# Reading a nanobody interface, mutation by mutation

The target was a bacterial PH domain-containing protein: MSWLEIDGHHLRVRFTRAEHVLGLVRDQSVPLTSIESVALVRSWREARGVRVGLDLLGLRRIGTWRRKGHRQLVSLARGVPALRIGLRGEKYDELLISTPEVELLESCLSWRPSASAAES

The starting nanobody, numbered sequentially rather than by an antibody scheme, was: EVQLVESGGGVVQPGGSLRLSCAASGFTFSDYYMYWYRQAAGIERELIAYISTDGSAHYVDSVKGRFTISRDNSENTMYLQMNSLRAEDTGLYYCARPKSPRTGPVFGAEGMDHWGQGTLVTVSS

Predicted structure:
């Protein structure tokens, strides 16, 4: 299963070796300052458009979804909530990543984009 | 050679307290974020708390205010103080180390390369 790391001023999306191959994806590193939005989502309908990668009907989605002017990096797993991360000025316009740690990650990212909102 | 050994689990009544320890060896403990996971029967491990290299603690909402994570870098040990225990806290508690030192927080069990054996916590009346 893919995972996320925050390292210095970057958010990194990491994939297993199998995910690299099956999803035709590579690890990503985006500046925290490129993050425009963070939202919890529970619906796989959030991945929209033409797919390049893996879609195992309700089990896993891994790859790139494209529609006019919009590119999503997707890693979804059955029964696992996902975080939708909107980006500005990056290769992907959006990251859509399932993680069991969604609450901690969402809190951590909300802290980063708004320093006053993340004070604790 | 990297070892993580949890201890301090046991049986307690609801409302009770336990203190878990994670003794680390075989690596530079002070360079790593450290993580507590728990696993109830029939479900996947869930992250409950993590602590940065400088001691900044972070918790999931279900344990916030009841659990306290801490570390002692001179003794290569991480702790989890668990207060106001509930039946849903029953499970096997693991400490975990991420793949890389000083990488900041890691969100996902696949980002961990070493796990302890676990220590069992049972909360029952």

All structures and binding effects here were computed, not measured, and should be read as predictions.

## CDR3 near target residues W3, E5 and R14

The first variant, S100R in the binder's CDR3 loop, was predicted to bind more tightly than the starting design. Serine had made no stable contact, whereas arginine formed a salt bridge with target E5, despite lying near the positive target R14. Binder K99 also came to rest against target W3. These gains apparently outweighed any repulsion, and the variant became the working design.

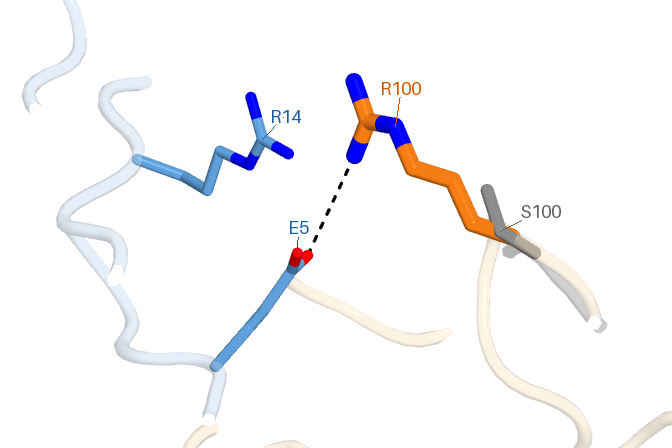
S100R near target E5 and R14, with the old side chain in gray, the new one in orange and target residues in blue. The close-ups each come from a single predicted structure, whose polar contacts are dashed; the discussion ignores those that don't recur across predictions.

With K99E applied, predicted binding was roughly maintained. Glutamate exchanged lysine's contact with target W3 for a salt bridge to target R14, close to the like-charged target E5. Binder R100 lost its bridge to target E5, and binder G108 its hydrogen bond to target E101. Meanwhile, binder R102 gained bridges to target E5 and D7 while approaching target R14. Gains and losses seemed to cancel, and K99 stayed.

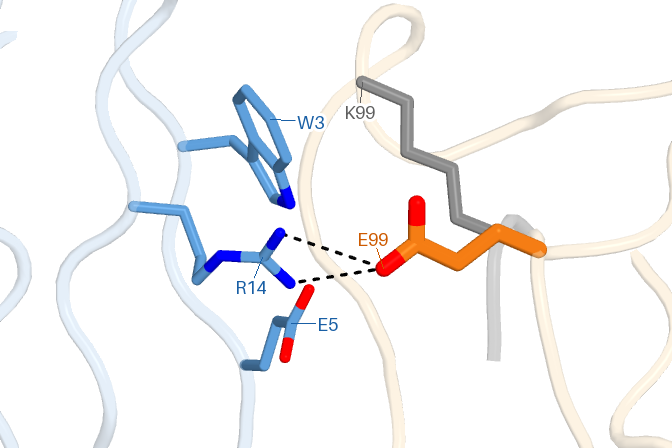
K99E with target W3, E5 and R14.

R100H amounted to a large predicted setback against the working design. Histidine, shorter than arginine and mostly uncharged, lost the bridge to target E5 and found no lasting contact in its place. The bond from binder G108 to target E101 also disappeared. K99E had suffered both losses too, but with new salt bridges that may have compensated.

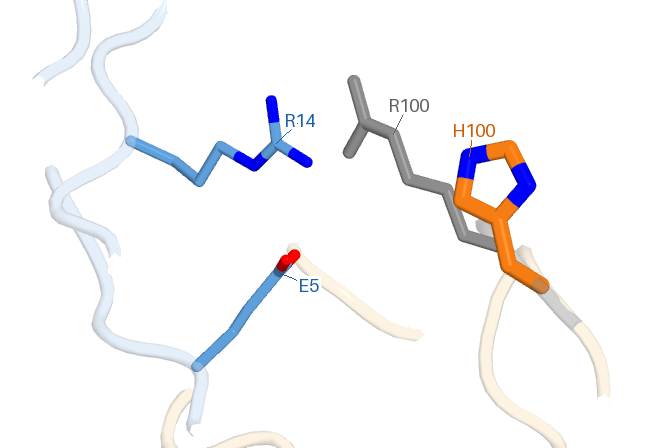
R100H with target E5 and R14.

The R100W variant was predicted to bind more loosely. Tryptophan only grazed target R14 and offered no charge to pair with target E5. Contacts from binder V60 to target L104 and from binder K99 to target W3 were lost as well. Arginine was retained, its reach and charge probably explaining its advantage over serine, histidine and tryptophan.

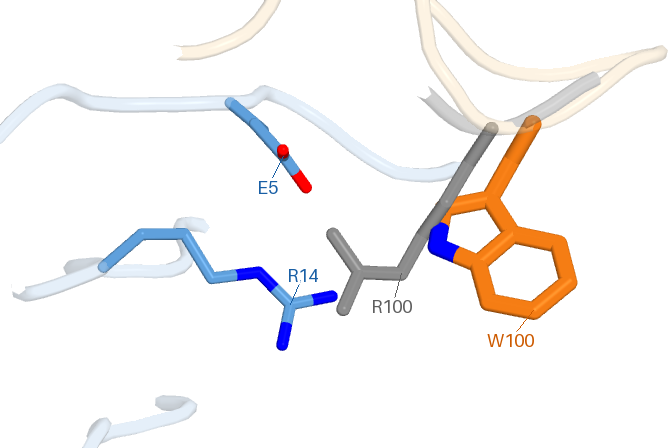
R100W with target E5 and R14.

## CDR3 and CDR2 around the target's first strand and helix

With G111V applied in CDR3, computed binding was sharply reduced. Glycine had only brushed target W3, and the valine variant could not be placed reliably on the target. Glycine fits tight spaces and adopts backbone angles that other residues resist, so its value may have lain in the loop shape it allowed.

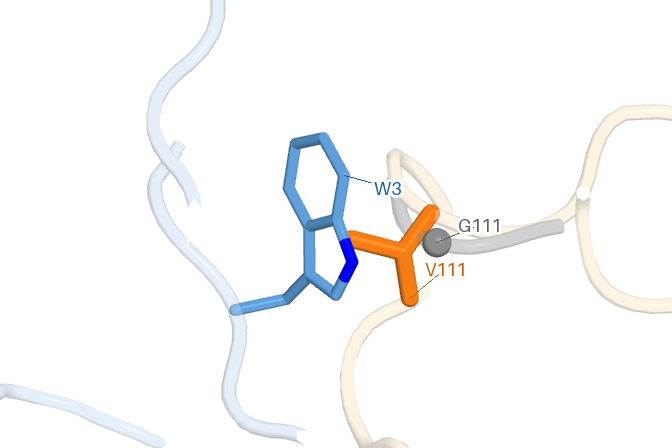
G111V laid onto the earlier design's pose, beside target W3.

For Y50I in CDR2, the prediction was a major setback. Tyrosine had made only glancing contact with L104 on the target's helix in the working design, while isoleucine packed against it. The contacts did not explain the loss, a reminder that a closer hydrophobic contact need not improve the whole design.

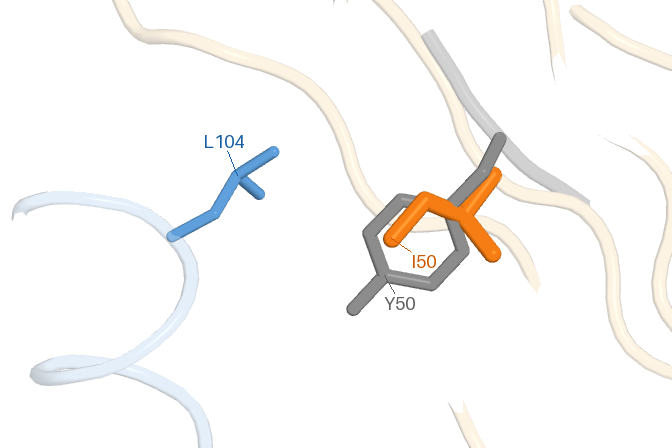
Y50I beside target L104.

V106P in CDR3 was predicted to make the binder hold the target far more loosely. Valine had lain against target E5, between binder P105 and F107, whose backbones hydrogen-bonded to those of target I6 and L4. The variant yielded no trustworthy complex. Proline's ring restricts the backbone, and a second consecutive proline may have distorted this pairing with the target strand.

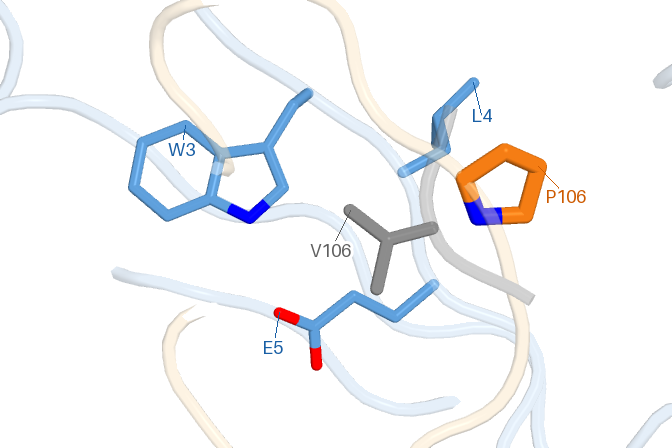
V106P laid onto the earlier design's pose, with target W3, L4 and E5.

With D54G applied in CDR2, binding was expected to be reduced. Neither aspartate nor glycine touched the target consistently, yet the bridge between binder R100 and target E5 vanished. An indirect effect through loop flexibility was possible, though the local contacts offered no explanation.

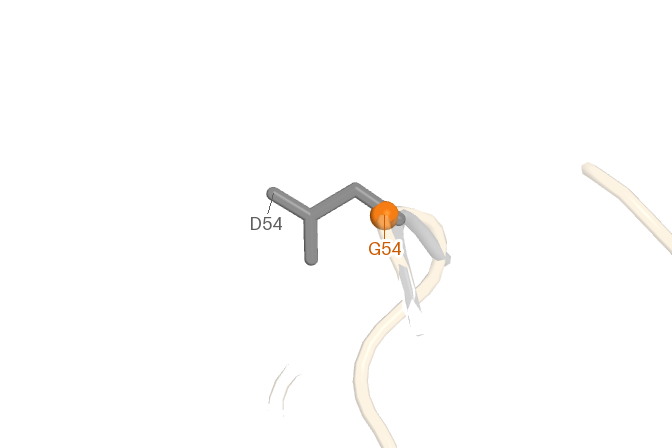
D54G, with no target residue close enough to be drawn.

## CDR3 along the target's N-terminal segment

V106N came out as a large computed setback. Valine's contact with target E5 gave way to a model with no dependable binding arrangement. Valine branches close to the backbone and favors extended strands, while asparagine and proline do so much less. That preference could account for both results at this position.

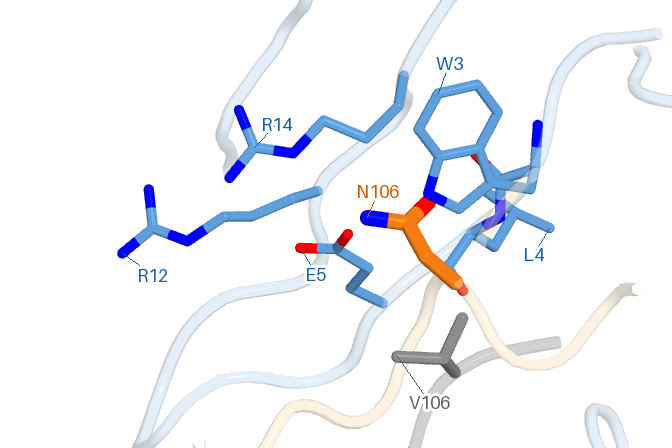
V106N laid onto the earlier design's pose, with target W3, L4, E5, R12 and R14.

The G108N variant was predicted to bind much more loosely. Glycine's backbone had hydrogen-bonded to target E101, but with asparagine the binder's placement became uncertain. Since K99E had lost that bond at no net cost, crowding or backbone strain from the added side chain may have mattered more than the bond itself.

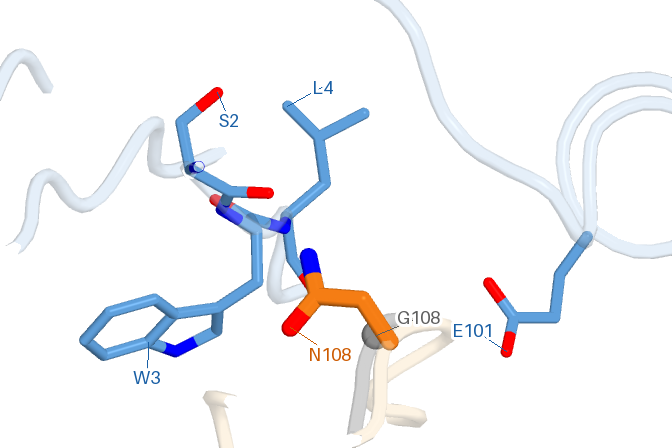
G108N laid onto the earlier design's pose, with target S2, W3, L4 and E101.

With G111F applied, modelled binding fell steeply. An aromatic ring might in principle have stacked on target W3, which glycine scarcely reached, but no reliable complex emerged. As with valine, the loop seemed unable to accommodate the extra bulk.

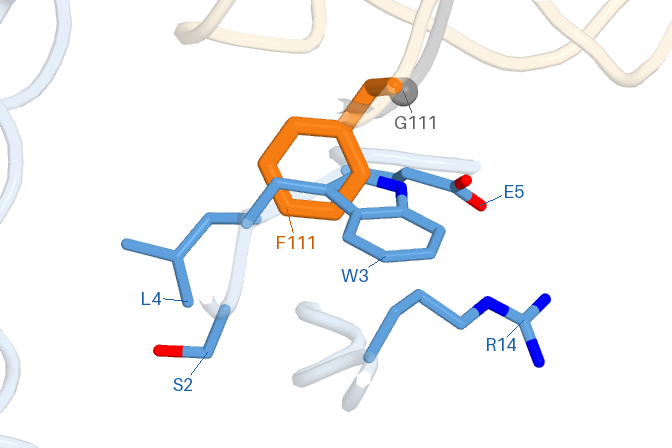
G111F laid onto the earlier design's pose, with target S2, W3, L4, E5 and R14.

For E110D, the prediction was an improvement. Glutamate had rested against target M1 and W3. Aspartate kept both contacts and added a hydrogen bond to the backbone of target M1. Being one methylene shorter, it probably held the same charged group in a better position for that bond. The mutation joined S100R in the working design.

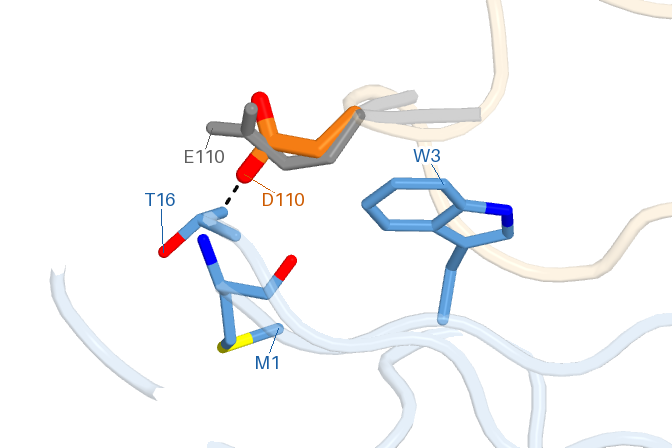
E110D with target M1, W3 and T16.

V106P, tried on this updated working design, was again predicted to bind far more loosely. Valine had still been lying against target E5, and proline again left the complex poorly defined. The extra bond at binder D110 evidently could not offset the presumed distortion of the loop.

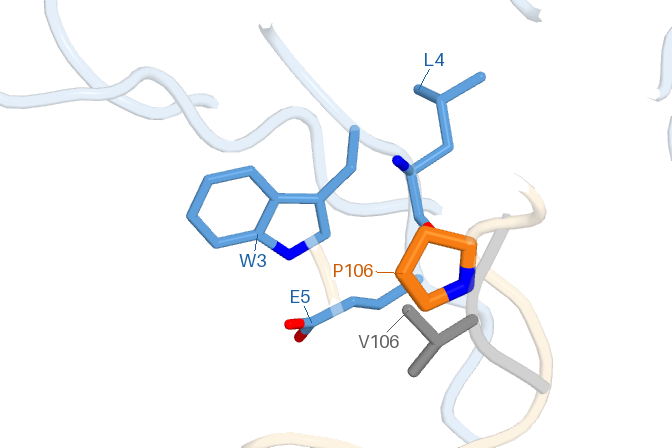
V106P laid onto the pose of the design carrying E110D, with target W3, L4 and E5.

With G111A applied, predicted binding was greatly reduced. Alanine made fuller contact with target W3 than glycine had, so the contacts did not account for the result. Alanine, valine and phenylalanine had all fared badly here despite their different sizes, which suggested a need for glycine's backbone freedom.

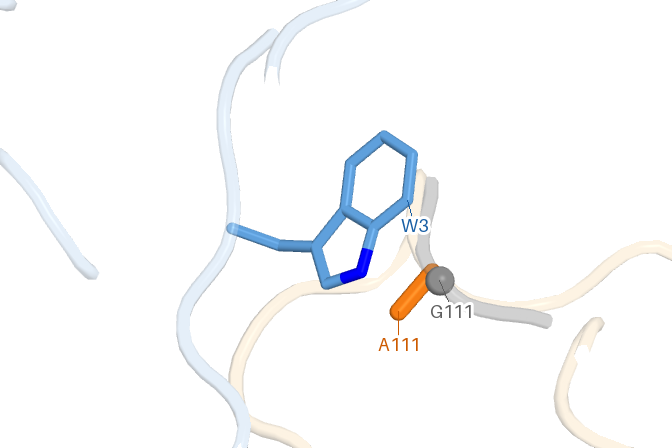
G111A beside target W3.

P105W was a severe setback in the predictions. Proline had both nestled against target I6 and shared a backbone hydrogen bond with it, whereas the tryptophan variant had no convincing placement. Replacing a compact, rigid residue with a bulky one may have both loosened the loop and crowded the site.

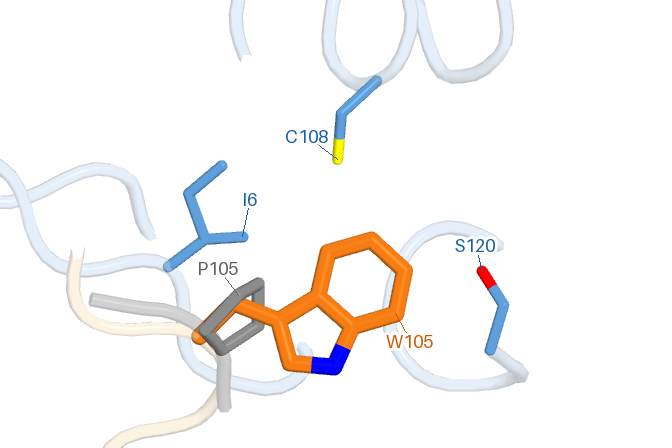
P105W with target I6, C108 and S120.

## CDR3 at the end of the strand and against the helix

The R102L variant was predicted to bind more tightly. Arginine had made no persistent contact in the working design, while leucine settled against target E5 and D7. Next door, binder T103 gained a hydrogen bond from its backbone to target D7 and another to the backbone of target G8, although binder F107 lost contact with target I6. Even acidic side chains offer carbon atoms to pack against, and leucine may have used them to draw the loop closer. R102L was carried forward.

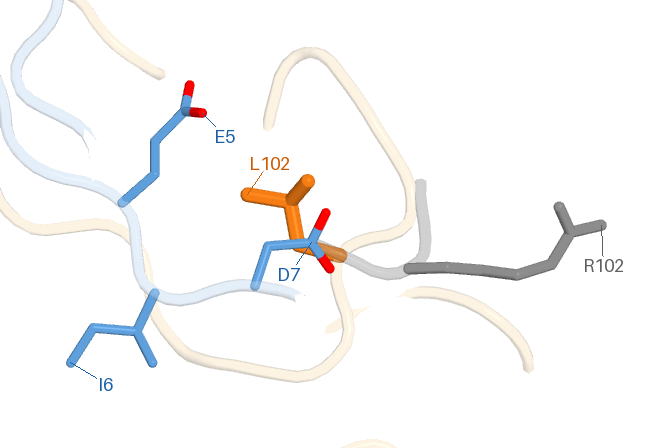
R102L with target E5, I6 and D7.

With F107I applied, binding was expected to be much weaker. Phenylalanine had contacted target E101, L104, L105 and C108 while its backbone paired with target L4, linking the strand and helix parts of the site. The isoleucine variant could not be positioned with confidence. Its shorter, branched side chain probably could not fill the space occupied by the ring.

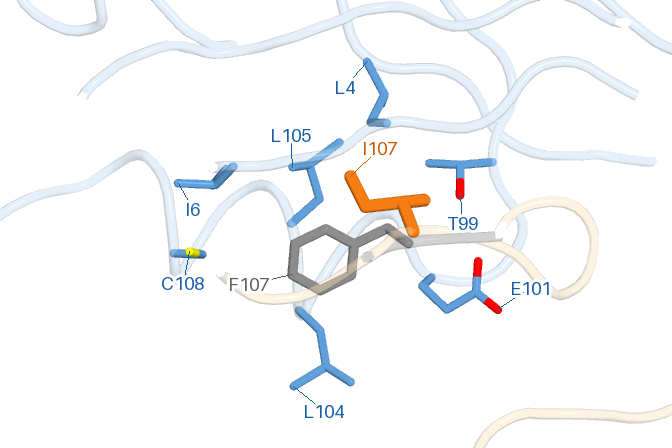
F107I laid onto the earlier design's pose, with target L4, I6, T99, E101, L104, L105 and C108.

F107M also amounted to a large predicted setback. Methionine is longer and more flexible than isoleucine, yet it too gave no dependable model in place of phenylalanine's fit against the helix. Hydrophobicity alone therefore seemed insufficient without the broad, flat ring, and F107 stayed.

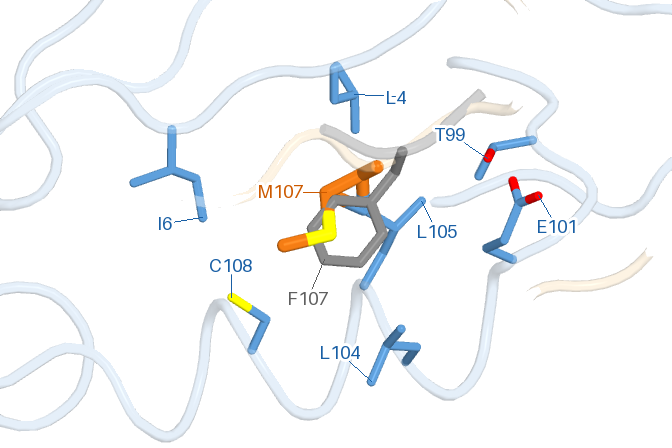
F107M with target L4, I6, T99, E101, L104, L105 and C108.

## The interface as a whole

The best design combined S100R, R102L and E110D. It had a confidently modelled interface and was predicted to bind far better than the starting nanobody.

Its sequence was: EVQLVESGGGVVQPGGSLRLSCAASGFTFSDYYMYWYRQAAGIERELIAYISTDGSAHYVDSVKGRFTISRDNSENTMYLQMNSLRAEDTGLYYCARPKRPLTGPVFGADGMDHWGQGTLVTVSS

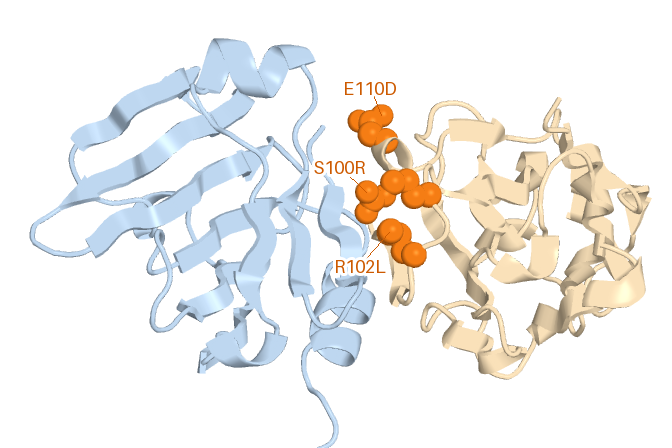
The whole final complex, with the target in pale blue, the binder in pale orange and side chains that differ from the start as orange spheres.

The predictions favored a CDR3 that ran along the target's first strand, with the backbones of binder G104 and P105 bonded to target I6, and that of binder F107 to target L4. This core did best with rigid P105, strand-friendly V106, aromatic F107 facing the helix, and glycine at binder positions 108 and 111. Binder L47, Y50 and V60 supported it by gathering around target L104.

The predicted gains lay on either side of the strand-pairing segment: leucine at binder position 102 against target E5 and D7, a short acidic side chain at 110 reaching the backbone of target M1, and arginine at 100. That arginine's bridge to target E5 was absent from the final model, where it lay near the positive target R12 and R14, so its eventual role was uncertain.

The predictions argued against adding side chains at binder G108 or G111, replacing P105, V106 or F107, putting an aromatic residue at position 100, and making the CDR2 mutations Y50I or D54G. They favored preserving the loop's shape and its aromatic anchor while adjusting the side chains nearby.